Q: Which part of the plasmid stabilization protein does this nanobody cover, and what are the two sequences?
The target protein: MNGRISKRRAAERDLVDVFHYYLSKKTLKTARGFLTQAEATFERLAKMPSLGTRYHLPGRDDVEVRYMPISRFRMYIVFYRPATDGVEILRVIHGARDIESLAGLHPG
The nanobody at the start, which is the first parent sequence: QVQLQESGGGLVQAGGSLRLTCALSERISSRYLVGWFRQPPGKEREFVASLRWGDGSTHYTDSVKGRFTISRDNAENTLYLQMNSLKTEDTAVYYCAAGEFDFSSLENLQDYWGQGTQVTVSS

A: The nanobody sits on a mostly helical face. Target L15, V16, F19, L23, L28 and L35 supply greasy surface, ringed by acidic E12, D17, E39 and E43 and basic K7, K25 and R32. In the starting model, the binder's third loop, CDR3, makes many of the contacts, helped by CDR1, CDR2 and some framework residues. Binder numbering simply runs along the chain. Nothing here was measured at the bench: structures and outcomes alike come from a structure prediction model.

Q: Take L106->H, in CDR3. L106 packs against target L35 and E39. What does the mutation do?

A: Computed binding stays about level, so the parent sequence keeps L106. H106 still rests on target E39 but no longer packs on L35. Histidine is polar yet sizeable, which may be why one contact survives and the other does not.

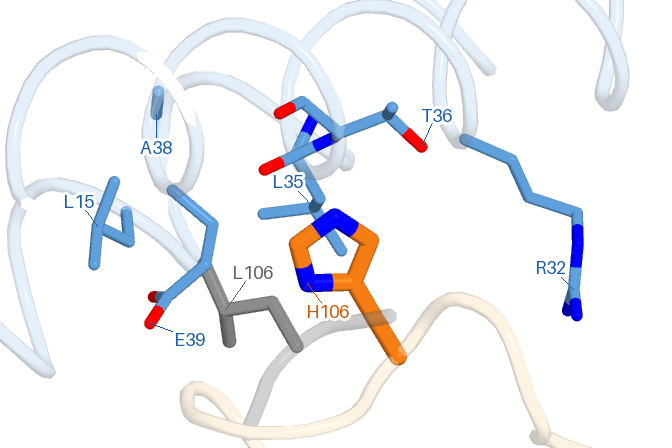
Close-up of L106->H, with the old side chain gray, the new one orange and target residues, including L35 and E39, blue. In every panel, a dashed line is a polar contact in that particular model; the description keeps to bonds found in a majority of the models.

Q: Next is L33->E, in CDR1. L33 lies against target F19 and H20. How does the variant fare?

A: It is strongly disfavored by the calculation, and L33 stays. The model cannot settle on a reliable placement for this variant, so there are no new contacts to interpret. A likely reason is that a negative charge is a poor replacement for a greasy side chain beside target F19.

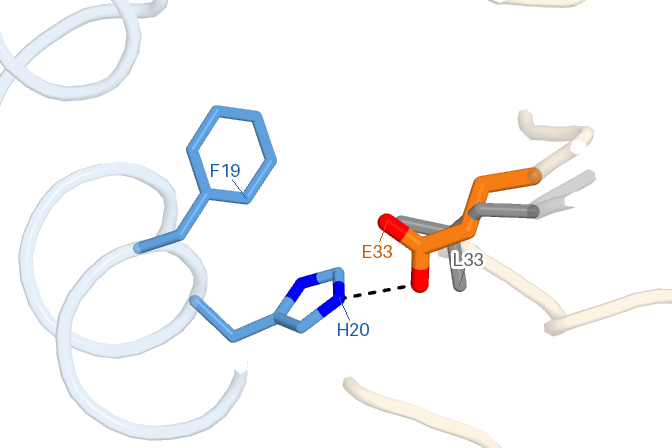
Close-up of L33->E, with target F19 and H20 drawn.

Q: What about G99->I, in CDR3? G99 has no steady contact with the target.

A: The model gives a large predicted gain, and I99 enters the parent sequence. I99 packs on target F19, a contact glycine has no side chain to make. Elsewhere, binder R52 now packs on target V16 and pairs with the opposite charge of D17, while the backbone of E107 hydrogen-bonds to E39. F103 gives up target L15, and W113 gives up L28. The added greasy surface probably helps, though the other changes may share in the effect.

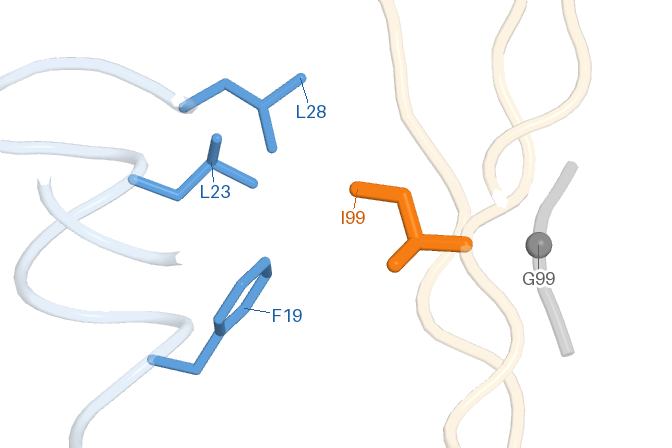
Close-up of G99->I, with target F19, L23 and L28 drawn.

Q: Now F101->Y, also in CDR3. F101 packs on target V16, F19 and L35.

A: This variant is less likely to bind, by the model, so F101 remains. Y101 keeps V16 and F19 but loses L35, and the whole pose shifts. Binder F103 and L106 pick up contacts with the target, while S50 lets go of H20 and R52 loses both V16 and D17. Tyrosine's added hydroxyl is perhaps unwelcome among such greasy neighbors.

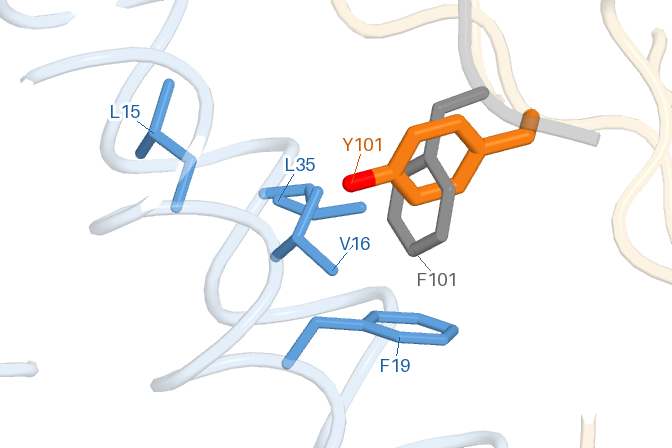
Close-up of F101->Y, with target L15, V16, F19 and L35 drawn.

Q: And H59->Q, in CDR2? H59 hydrogen-bonds to target H20 and packs on H20 and S24.

A: There is next to no change in predicted binding; the parent sequence keeps H59. Q59 still packs on both target residues but drops the hydrogen bond. Both side chains are polar and of moderate size, which may explain the tolerance.

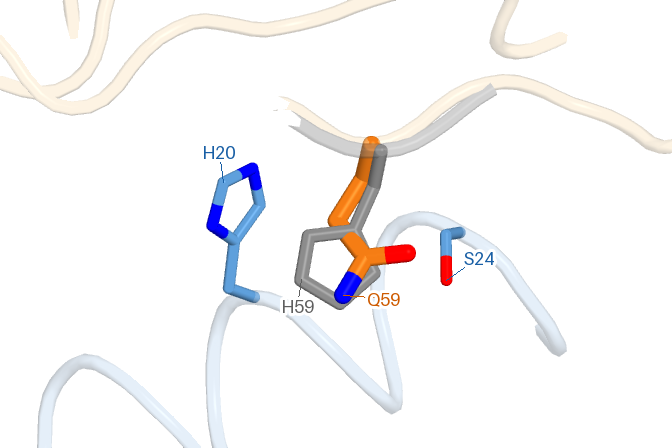
Close-up of H59->Q, with target H20 and S24 drawn.

Q: Consider F103->L, in CDR3. The backbone of F103 hydrogen-bonds to target K7, and its ring packs on E12 and V16.

A: The result is a predicted loss, and F103 is retained. L103 touches only E12, without the K7 hydrogen bond or the V16 contact. The pose moves too: binder R52 again loses V16 and D17, and S50 loses H20, though F47 and I99 gain contacts. Leucine is smaller and has no aromatic ring, so it probably fills this spot less well.

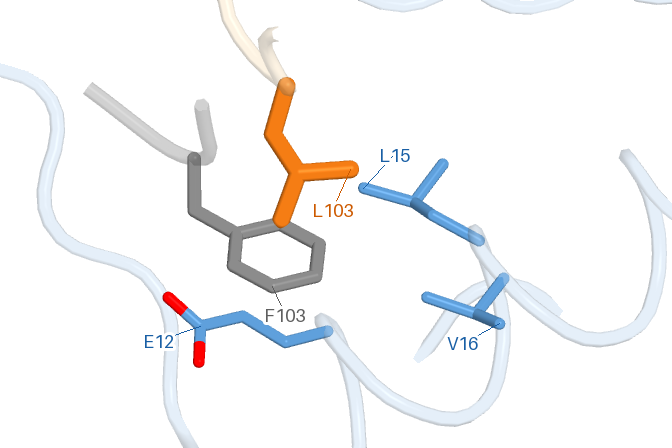
Close-up of F103->L, with target E12, L15 and V16 drawn.

Q: Back at 101, what does F101->L do? F101 still packs on target V16, F19 and L35.

A: Computed binding goes down, so phenylalanine stays here as well. L101 only grazes V16 and L35 and misses F19. Binder F103 gains K7 and L15, but S50 and R52 lose the same contacts as in the tyrosine variant. Taken together, the two variants suggest a site suited to a ring without a polar group.

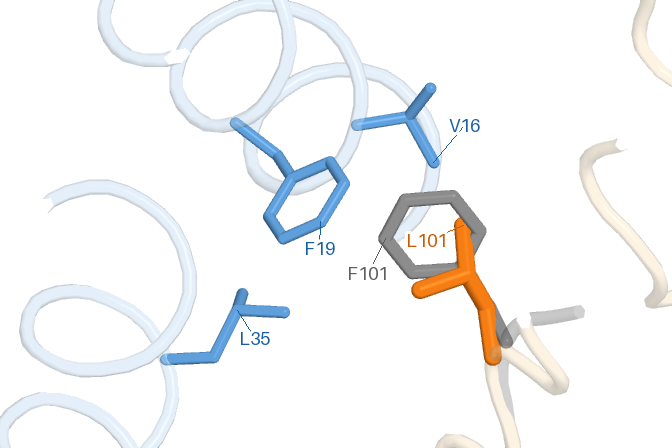
Close-up of F101->L, with target V16, F19 and L35 drawn.

Q: Then S104->G, in CDR3. S104 makes only slight contact with target E39.

A: The calculation is indifferent, and S104 stays. G104 has the same faint contact with E39. With so little side chain involved, there is probably little to lose.

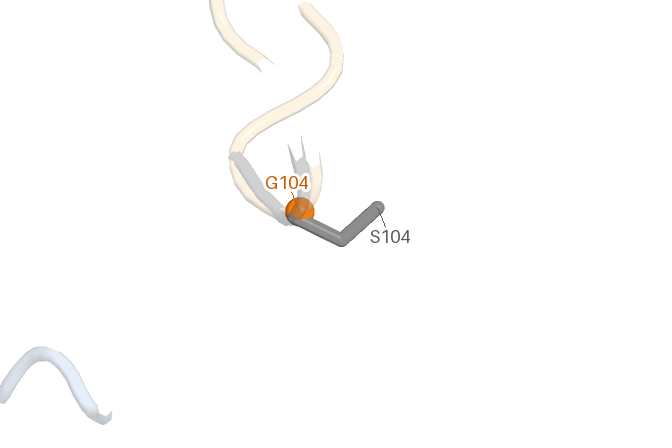
Close-up of S104->G, where no target residue is near enough to be drawn.

Q: How about E107->R, in CDR3? The backbone of E107 hydrogen-bonds to target E39, while its negative side chain sits near that residue's like charge.

A: The mutation is favored by the calculation, and R107 joins I99 in the parent sequence. R107 keeps the backbone hydrogen bond, packs on target T36 and E39, and forms salt bridges with E39 and E43. Replacing a like charge with an opposite one is the likely reason.

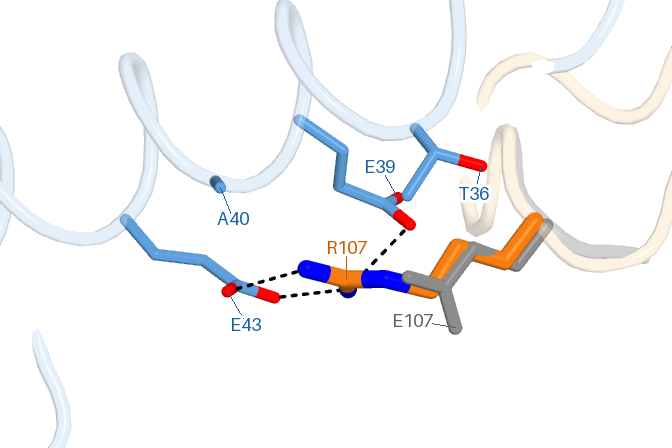
Close-up of E107->R, with target T36, E39, A40 and E43 drawn.

Q: Next, R52->H, in CDR2. R52 packs on target V16 and forms a salt bridge with D17.

A: Predicted binding barely moves, and R52 is kept. H52 still packs on V16 but has no salt bridge with D17, and binder R107 loses its contact with T36. The D17 pairing therefore seems dispensable in this setting.

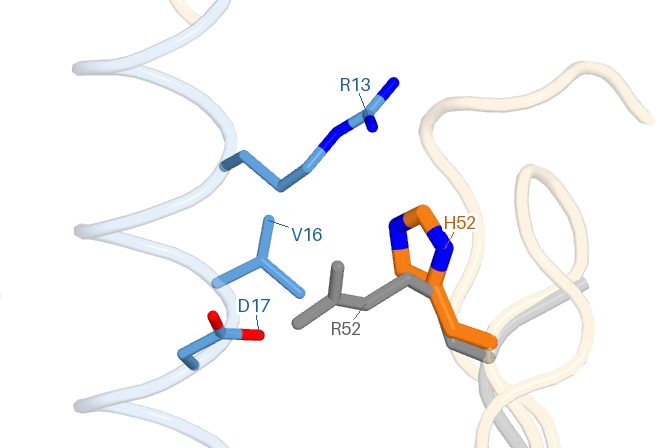
Close-up of R52->H, with target R13, V16 and D17 drawn.

Q: What of S57->P, in CDR2? S57 just grazes target H20.

A: The model sees no real difference, so S57 stays. P57 lightly meets D17 and H20. Binder L33 gains V16, whereas R52 loses V16, H59 loses its hydrogen bond to H20 and R107 loses T36. The contacts do not show why these changes leave the prediction level.

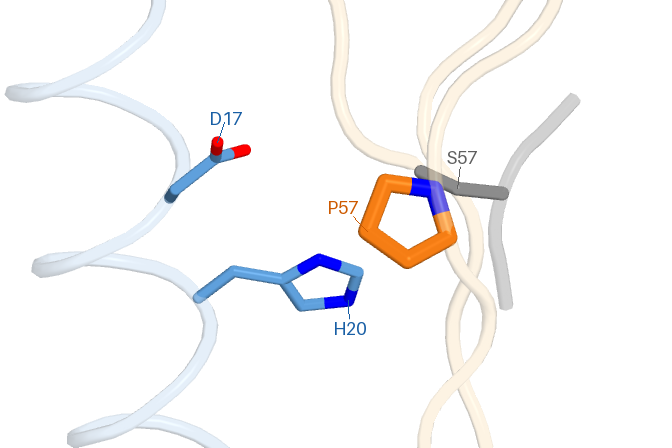
Close-up of S57->P, with target D17 and H20 drawn.

Q: Return to 107 with R107->A. R107 packs on target T36 and E39, hydrogen-bonds to E39 through its backbone, and pairs with E39 and E43.

A: This brings a predicted loss, and R107 remains. A107 keeps just the backbone hydrogen bond. Alanine has no charge to offer the two acidic target residues, which fits with arginine's earlier advantage over glutamate.

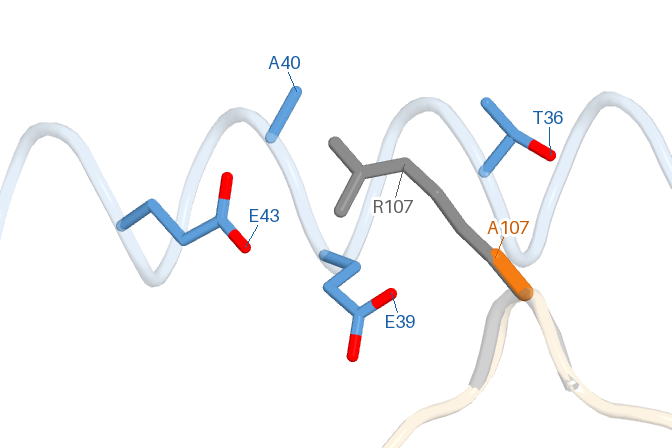
Close-up of R107->A, with target T36, E39, A40 and E43 drawn.

Q: Now S105->N, in CDR3. S105 has a marginal contact with target E39.

A: Computed binding goes up, and N105 is carried forward with I99 and R107. N105 itself touches E39 no more than serine did. Nearby, binder L106 gains K7, while R107 loses its backbone hydrogen bond and salt bridge with E39. These contacts do not explain the gain.

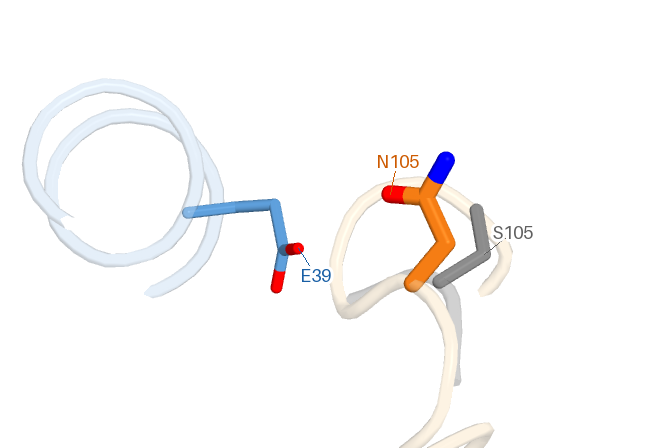
Close-up of S105->N, with target E39 drawn.

Q: Consider L106->N. In this parent sequence, L106 packs on target K7, L15, L35 and E39, and its backbone hydrogen-bonds to E39.

A: The model predicts a large loss, and L106 stays. N106 holds no steady contact with the target. Asparagine is polar and smaller than leucine, a probable handicap beside L15 and L35. Histidine was tolerated here in the original parent sequence, but it kept its contact with E39.

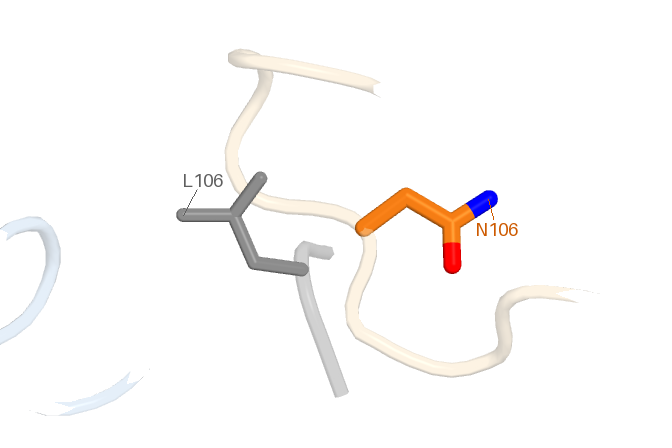
Close-up of L106->N, with the old binder laid onto the new pose and no target residue near enough to be drawn.

Q: And S104->A? S104 lightly touches target K7 and E39.

A: It makes almost no difference to predicted binding, so serine is kept. A104 has the same light contacts. As with glycine, the small change in side chain seems to matter little.

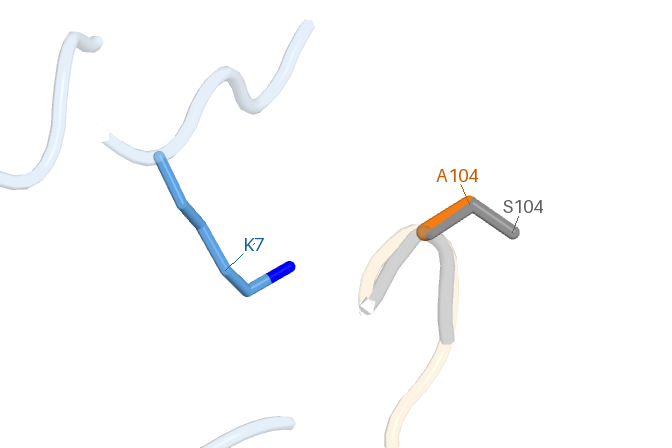
Close-up of S104->A, with target K7 drawn.

Q: Finally, N105->T. N105 has only a faint contact with target E39.

A: The variant is far less likely to bind, by the model, and N105 stays. T105 grazes both K7 and E39. Around it, binder F37 and I99 gain L28 and the backbone of S104 hydrogen-bonds to K7, but I99 loses F19, F101 loses V16 and F47 loses S24. Those lost greasy contacts may contribute, though why threonine would cause them is unclear.

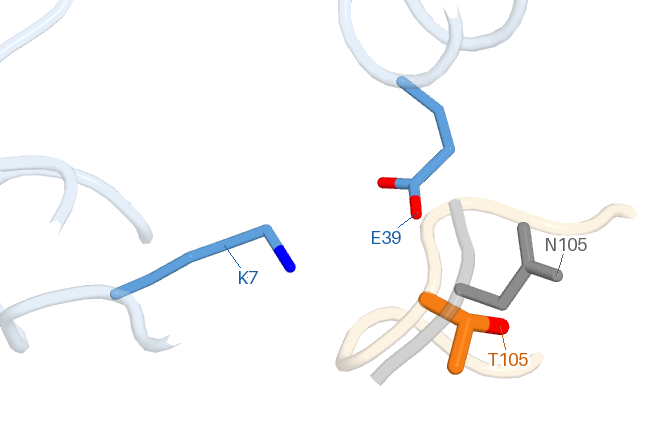
Close-up of N105->T, with target K7 and E39 drawn.

Q: Which sequence does the model rank best overall?

A: It is the parent sequence carrying G99->I, E107->R and S105->N, with a large predicted gain over the start.
The final nanobody: QVQLQESGGGLVQAGGSLRLTCALSERISSRYLVGWFRQPPGKEREFVASLRWGDGSTHYTDSVKGRFTISRDNAENTLYLQMNSLKTEDTAVYYCAAIEFDFSNLRNLQDYWGQGTQVTVSS

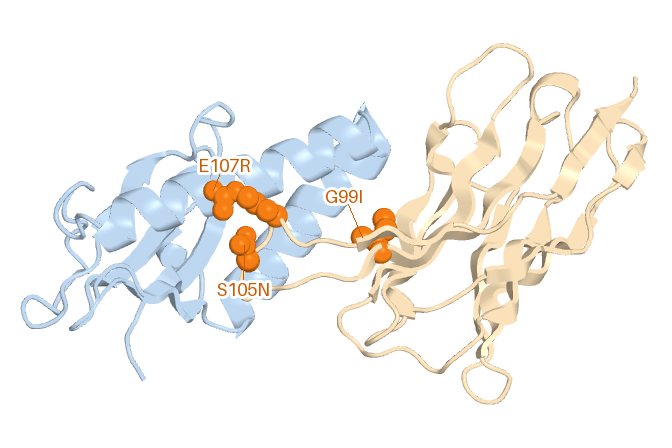
The whole final complex, with the target pale blue, the binder pale orange and the side chains that differ from the start shown as orange spheres.

Q: So what does this target want from a binder?

A: The predictions favor a greasy CDR3 against the helical face: isoleucine at 99, near target F19, and phenylalanine at 101 and 103. Leucine falls short at both phenylalanine positions, and tyrosine does at 101. Leucine also suits 33, where a negative charge is to be avoided. At 106 leucine is the safer choice: asparagine fares badly, while histidine was level only in the original parent sequence.

Position 107 favors a positive charge facing target E39 and E43; both glutamate and alanine rank lower. At 105 the model prefers asparagine to serine and strongly disfavors threonine, but the contacts give no clear rule. Positions 52, 57, 59 and 104 tolerate the mutations tried, so they offer room for change rather than obvious gains. Binder D62 and D111 pair with target K25 and R32 in the final model, but neither was varied, so their importance remains open.